A helical minibinder against a bacterial PhnB-like protein

The target is a bacterial PhnB-like domain-containing protein, with the sequence: MIQQKITPCLWVEKDAKSVAEYYLSIFKDGKLKDYRLFTKMPKDGNPDSDDLSGEFETAVMDLAGVEFSILAAGPLFKFNEAISLVINCKDQAEVDYYWDALTTNGGEEGPCGWCKDKYGLSWQVVPTEYFDLIHNSDPVISRKAMMNTFKQKKLIISELK

The starting design is a minibinder of 83 residues: VVSEEQDERDFEELAPIFLALREKVLNVDFETPEAEEVLEEIVDAMVEANRRGSPSAKRLFNAFHSLGWLLMKRKEKAEKARQ

Predicted structure:
Amino acid sequence: MIQQKITPCLWVEKDAKSVAEYYLSIFKDGKLKDYRLFTKMPKDGNPDSDDLSGEFETAVMDLAGVEFSILAAGPLFKFNEAISLVINCKDQAEVDYYWDALTTNGGEEGPCGWCKDKYGLSWQVVPTEYFDLIHNSDPVISRKAMMNTFKQKKLIISELK
Amino acid sequence: VVSEEQDERDFEELAPIFLALREKVLNVDFETPEAEEVLEEIVDAMVEANRRGSPSAKRLFNAFHSLGWLLMKRKEKAEKARQ
Repeated sequence: MIQQKITPCLWVEKDAKSVAEYYLSIFKDGKLKDYRLFTKMPKDGNPDSDDLSGEFETAVMDLAGVEFSILAAGPLFKFNEAISLVINCKDQAEVDYYWDALTTNGGEEGPCGWCKDKYGLSWQVVPTEYFDLIHNSDPVISRKAMMNTFKQKKLIISELK
Repeated sequence: VVSEEQDERDFEELAPIFLALREKVLNVDFETPEAEEVLEEIVDAMVEANRRGSPSAKRLFNAFHSLGWLLMKRKEKAEKARQ
């Protein structure tokens, strides 16, 4: 049994349960572990608000063996590329699955295997063979993989060779 | 195994290349072939860093790779700004 010392916490604007359900629709072996609602909070997460009609939510979910918490506390913070989550895919079918799941319905494709999901969280969808190609001792192989990676959005393994 | 002298020499030789490429990435004219030329220089630097293999070269490999990503992100923004 793995005890996790570090838990990612995702700040989202609202509706922590719907956020968790979205990720669980993508990571199908995951589960929602906890959900809590707190009332009488500053409206829209504004710490200076005298209006205490706000609500915040927390959720805890397991995605791919990693526990995540979610804090839905208003529009104060937004995701950016300064943190990203890497999905290590075993083959092209897994790359295609996660890429499509993350980039549709409000997501956004980016270069070099990067994308954003509908909440703006950054992901890198990477086949494990990619690392063997770009670090290959034969520079003909590694240069081709490097050049073609930079020219792709979704990584396509056969085009890196 | 790489010696401390080889590691230090790799840093001294590769770090200026990184700084020069960073300036090129920041100043690329995406209306010309310059972006492709800079990408090729970045990839050449990554290949050389792989060949050297020292701890400093491995760190600079990651830095050059990040410049490639930055170049492609800047290209994407430039293309969107024209739409």

The site joins a helical surface of the target to neighboring strands and loops. The binder's second helix lays L39, V43, M46 and V47 over a patch formed by target R143, M146, M147 and F150, flanked by salt bridges from binder E36 to target K151 and from binder D44 to R143. Binder N50 and F61 meet target I134 and H135, while the third helix continues across target P111, C112 and W114 to E81 and E108. All structures and changes in binding described here are computed, and none has been confirmed by measurement.

The first round changes E to Q at position 40 and V to R at position 47, and is predicted to weaken binding greatly. Binder E40 originally rests on target M147, and V47 on R143 and M146. The variant cannot be placed reliably, but an arginine beside target R143 plausibly brings repulsion where valine offered a compact nonpolar surface.

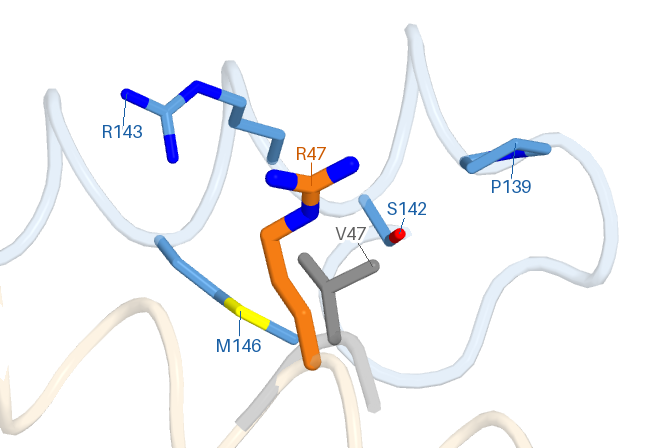
V to R at position 47 near target R143 and M146, with the old side chain gray, the new one orange and target residues blue. Here and below, any dashes link polar atoms that lie close in one sampled model; a bond that most other predictions lack is treated as absent in the text.

Round two, H to M at position 65 and E to D at position 76, is predicted to strengthen binding. Methionine gives up the histidine's hydrogen bond to target Y130 and only grazes Y130, I134 and F150. The shorter acid at 76 settles against target P111, which glutamate merely brushed. That closer fit may help, although the two effects cannot be separated. Both mutations are carried forward.

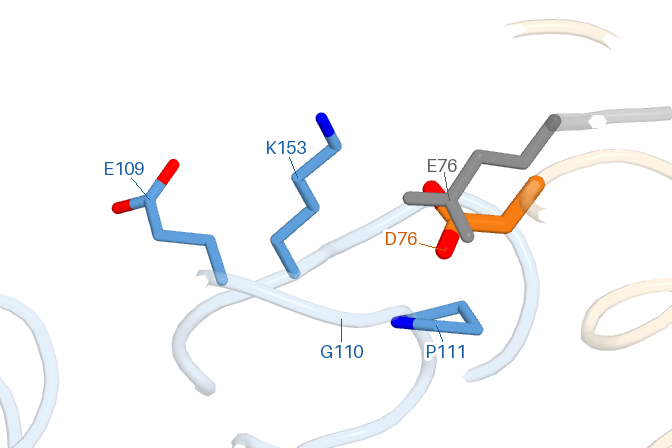
E to D at position 76, with target E109, P111 and K153.

Round three combines D to E at position 44, D to Y at position 76 and K to F at position 80, and is strongly disfavored by the calculation. No dependable complex emerges. Phenylalanine cannot reproduce the lysine's salt bridge to target E108 or its hydrogen bond to the E109 backbone, while the other mutations may disturb the contacts with R143 and P111.

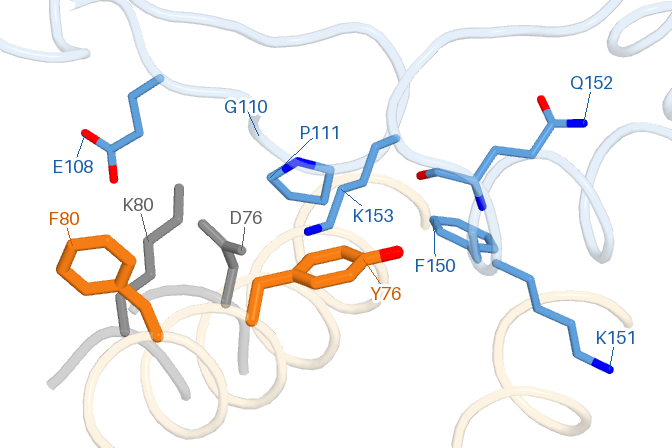
D to Y at position 76 and K to F at position 80, with target E108, P111 and K153.

In round four, N to R at position 50, K to Q at position 73 and D to E at position 76 are predicted to weaken binding sharply. Arginine keeps the hydrogen bond to the target's I134 backbone and adds one to H135. Residue 73 moves from target W114 to P111, and residue 76 trades P111 for a salt bridge with K153. However, binder V47 loses M146 and F61 loses H135, suggesting that the new polar contacts come at the expense of nonpolar fit.

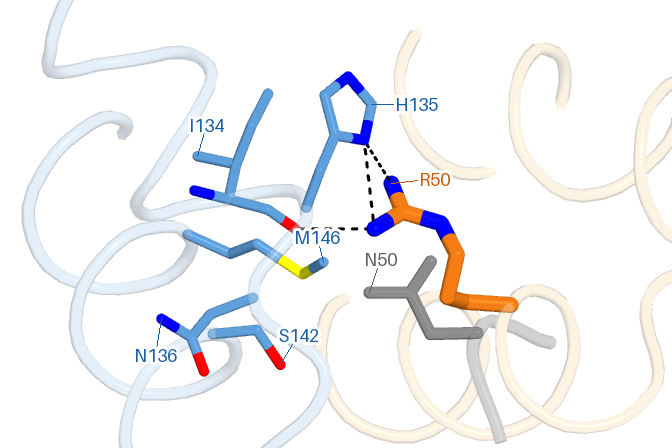
N to R at position 50, with target I134, H135 and N136.

Round five makes L to I at position 39, E to L at position 40 and V to A at position 43, and the calculation heavily disfavors it. Leucine at 40 still meets target M147, but residue 39 loses it. Valine at 43 spanned target R143, M146, M147 and F150, whereas alanine reaches only M147. The salt bridge to K151 also disappears. Thinner coverage of the hydrophobic patch is a likely cause.

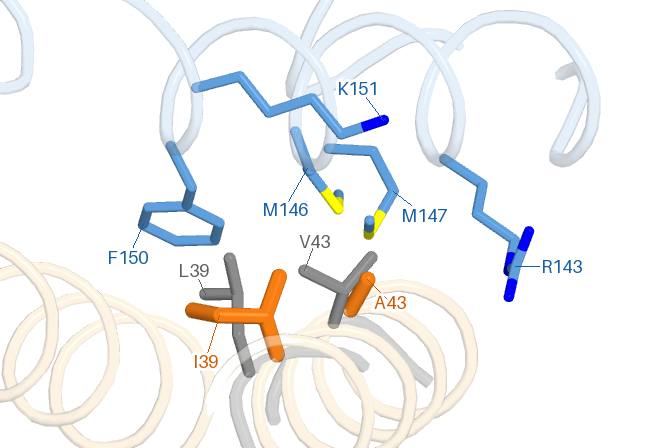
V to A at position 43 and L to I at position 39, with target M146, M147 and F150.

Round six, with E to Y at position 40, G to F at position 68 and K to L at position 73, is predicted to weaken binding. Tyrosine stays on target M147, and residue 73 shifts from W114 to P111. The new phenylalanine lies against target T149 and F150, where glycine made only slight contact with F150. Yet binder V43 and M46 lose F150 and the K151 salt bridge breaks, so the ring may displace existing packing.

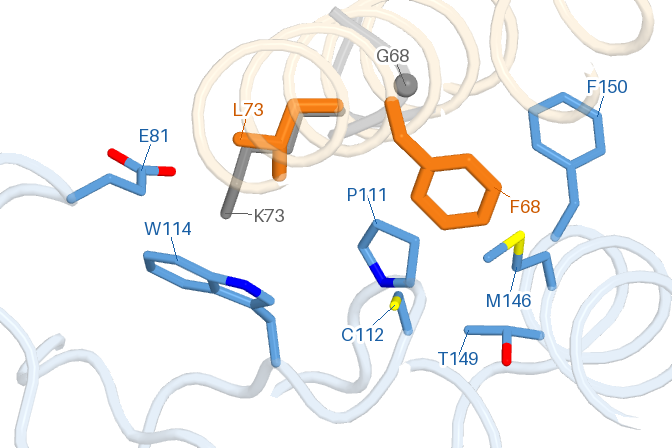
G to F at position 68 and K to L at position 73, with target P111, W114, T149 and F150.

Round seven changes E to Y at position 36 and V to D at position 43, with a large predicted loss of binding. The binder's placement becomes uncertain. Tyrosine cannot form the salt bridge to target K151, and aspartate would put a charge among M146, M147 and F150, where shedding its water should be costly.

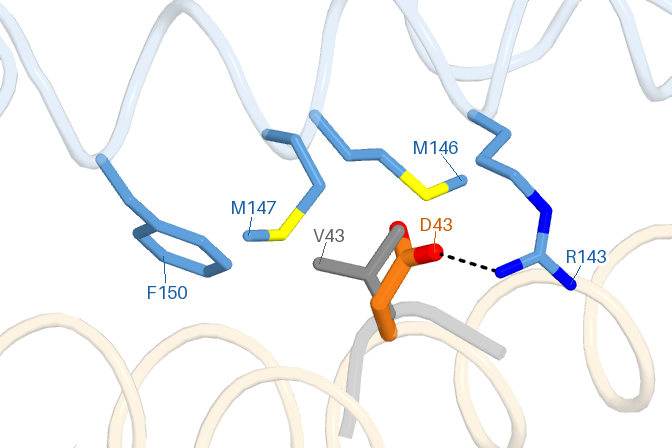
V to D at position 43, with target R143, M146, M147 and F150.

In round eight, V to I at position 47 and G to D at position 68 are strongly disfavored. There is no trustworthy structure to inspect. Isoleucine could crowd target R143 and M146, or aspartate could sit poorly beside the nonpolar ring of F150.

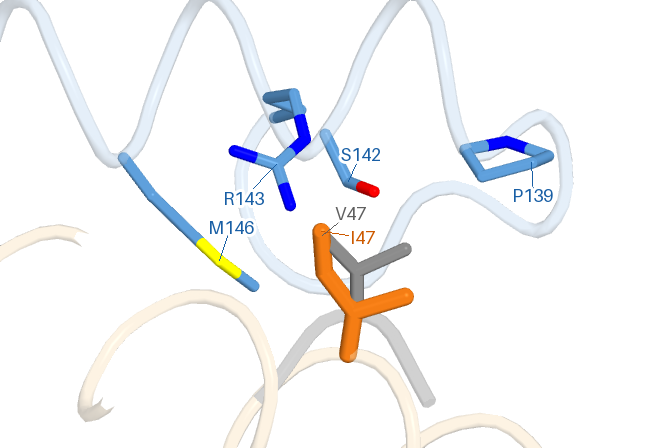
V to I at position 47, with target P139, S142, R143 and M146.

Round nine brings S to T at position 3, E to A at position 8 and K to Y at position 73, and is favored by the calculation. Positions 3 and 8, in a loop and the first helix, have no lasting target contact before or after. Residue 73 leaves target W114 to lie against E81, while binder K77 comes near the like-charged target K116. Tyrosine's broad ring and hydroxyl may suit this polar edge, though the distant mutations could also contribute. All three join the best design so far.

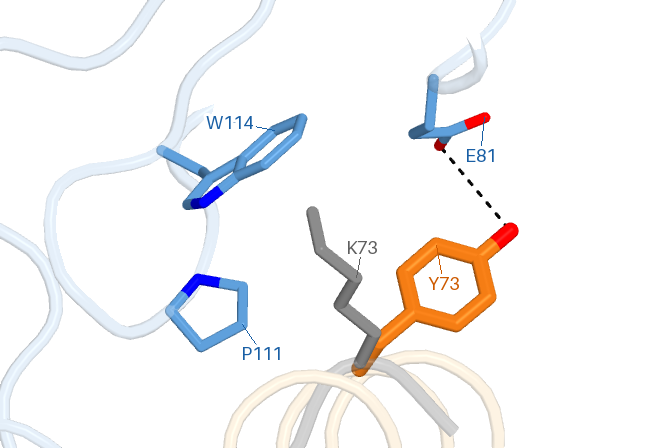
K to Y at position 73, with target E81, P111 and W114.

Round ten, M to L at position 46 and M to Q at position 72, leaves predicted binding essentially unchanged. Leucine still covers target M146 and F150, and glutamine still spans P111, C112 and F150, perhaps because it resembles methionine in length and flexibility. Binder E40 gains a salt bridge to R143 and M65 moves onto F150, without net benefit. Neither mutation is kept.

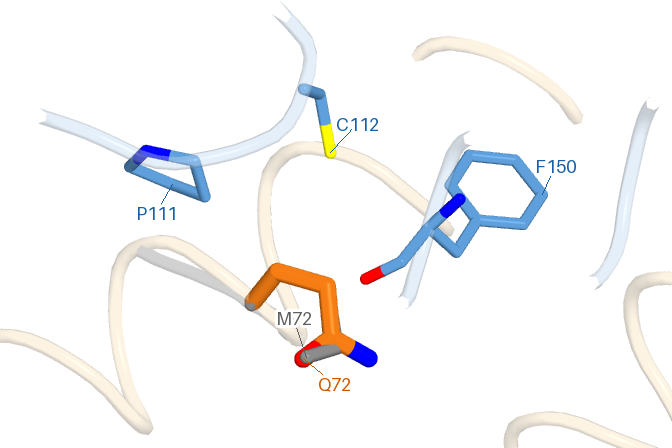
M to Q at position 72, with target P111, C112 and F150.

Round eleven changes E to D at position 40 and M to L at position 72, and is predicted to weaken binding substantially. No convincing bound arrangement is found. Aspartate may be too short to rest on target M147, or branched leucine may fit poorly among P111, C112 and F150, where unbranched glutamine was accommodated.

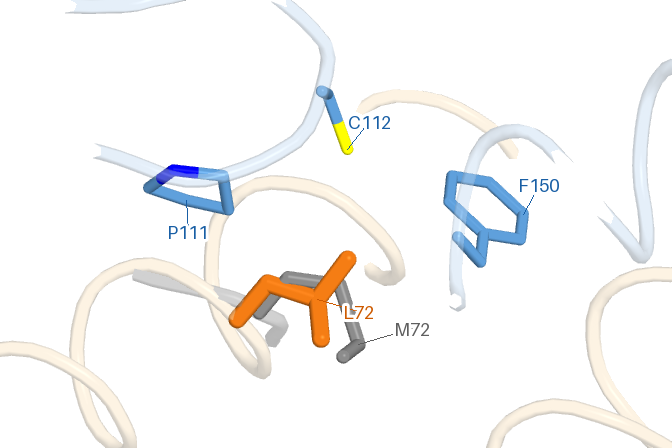
M to L at position 72, with target P111, C112 and F150.

In round twelve, E to A at position 41 and S to G at position 54 are predicted to strengthen binding. Neither position touches the target consistently in either form, so contacts do not explain the result. Alanine may stabilize the second helix, and glycine may ease the following turn. Both are retained.

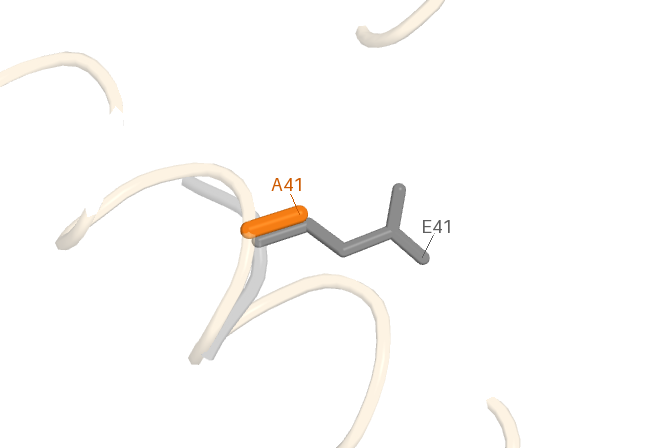
E to A at position 41, with no target residue close enough to be drawn.

Round thirteen, F to W at position 61 and K to R at position 80, is disfavored. Tryptophan meets the same target residues, I134, H135 and M146. Arginine preserves the bonds to E108 and E109 but approaches the positive K153. Binder M65 gains F150 while D76 loses P111. Repulsion or added bulk may account for the decline.

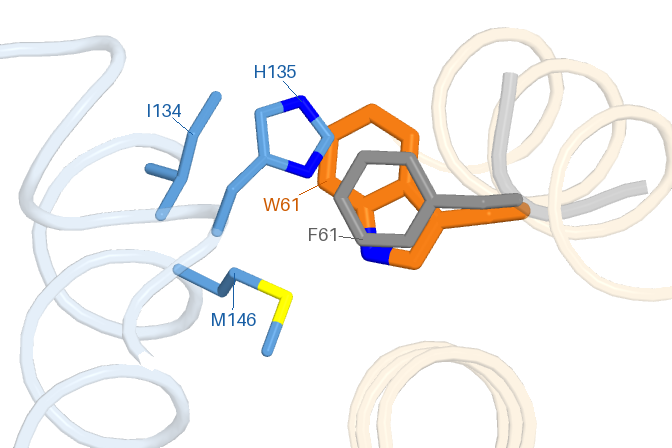
F to W at position 61, with target I134, H135 and M146.

Round fourteen pairs E to L at position 40 with N to F at position 50, and the calculation disfavors it strongly. Leucine maintains contact with target M147. Phenylalanine leans on H135 but cannot donate asparagine's hydrogen bond to the I134 backbone. That loss may matter, although leucine at 40 also appeared in the poorly faring fifth round.

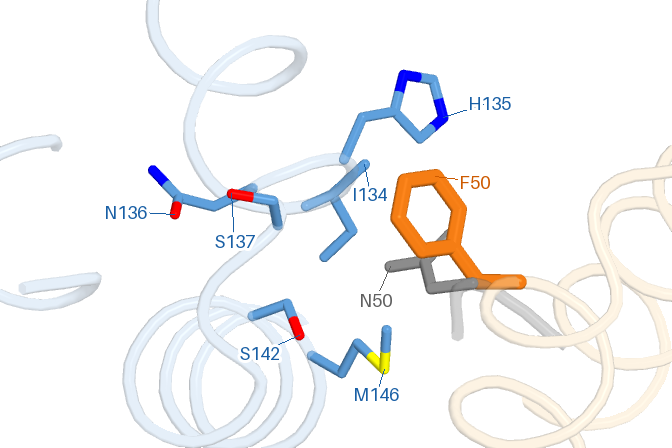
N to F at position 50, with target I134, H135 and N136.

Round fifteen makes E to M at position 36, F to S at position 61 and W to Y at position 69, and is predicted to weaken binding greatly. Methionine only skims target K151, serine loses all of the phenylalanine's contacts, and tyrosine keeps C112 and W114 but not E81. Binder V47 also leaves M146 and N50 loses its backbone hydrogen bond, consistent with a general loosening.

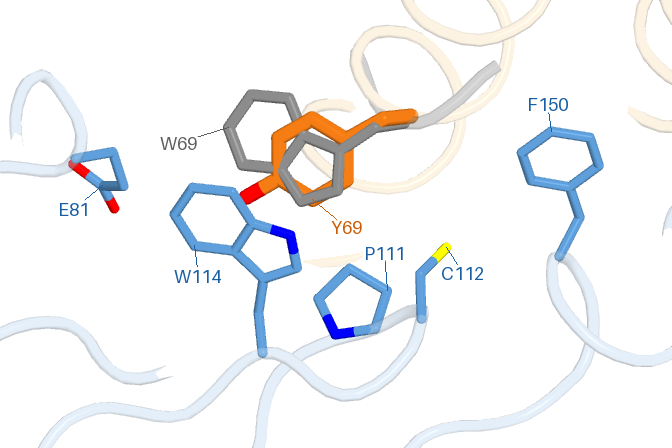
W to Y at position 69, with target E81, C112 and W114.

In round sixteen, D to S at position 44, F to M at position 61 and G to N at position 68 are heavily disfavored. The modelled complex is too uncertain to read. Serine removes the charge that pairs with target R143, methionine lacks the flat ring that covers I134, H135 and M146, and asparagine adds polar bulk near F150.

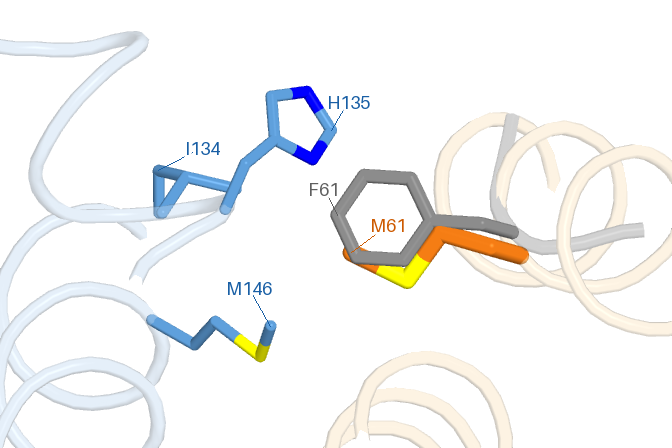
F to M at position 61, with target I134, H135 and M146.

Round seventeen changes N to G at position 50, W to A at position 69 and D to E at position 76, and is predicted to weaken binding severely. Glycine loses the bond to target I134, and alanine abandons E81, C112 and W114, just grazing F150. Glutamate keeps the salt bridge that D76 now makes with K153 but leaves P111. Binder F61 also loses I134, and K80 its bond to E109. Both ends of the interface appear to loosen.

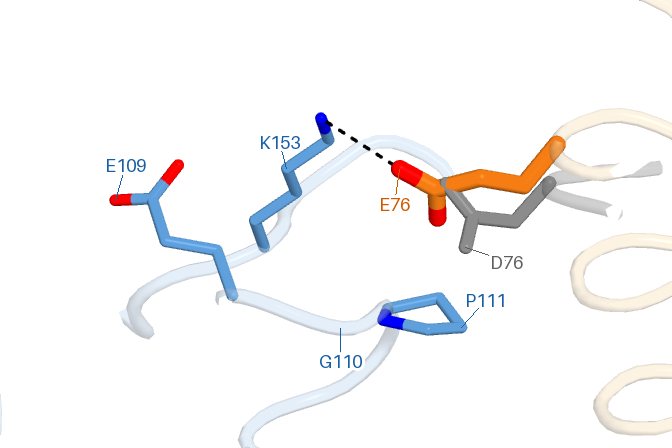
D to E at position 76, with target E109, P111 and K153.

The best design overall is that of round twelve, which accumulates T3, A8, A41, G54, M65, Y73 and D76. It has a confidently modelled interface and is predicted to bind far more strongly than the start.

Its sequence is: VVTEEQDARDFEELAPIFLALREKVLNVDFETPEAEEVLEAIVDAMVEANRRGGPSAKRLFNAFMSLGWLLMYRKDKAEKARQ

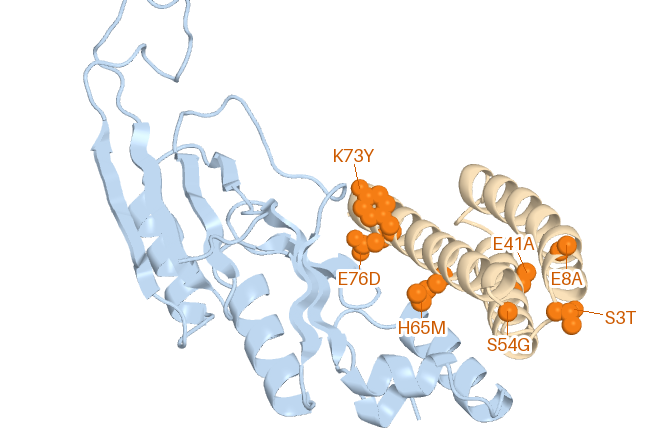
The whole final complex, with the target pale blue, the binder pale orange and side chains that differ from the start as orange spheres.

For this target, the predictions favor moderately sized nonpolar side chains at binder positions 39, 43, 46 and 47, covering the patch around target M146, M147 and F150. They favor phenylalanine at 61 against I134 and H135, asparagine at 50 for the I134 backbone, tryptophan at 69 over C112 and W114, and a flexible, unbranched residue at 72. Around this core, the preferred design keeps E40 on M147, sets Y73 against E81 and D76 against P111, and pairs binder E36, D44, D76 and K80 with target K151, R143, K153 and E108, respectively.

Because mutations came in groups, each preference is an inference. The calculations argue against charge at 43 or 47, shrinking the residues at 43, 61 or 69, replacing the glycine at 68 with something larger, and adding contacts that disturb the existing hydrophobic fit.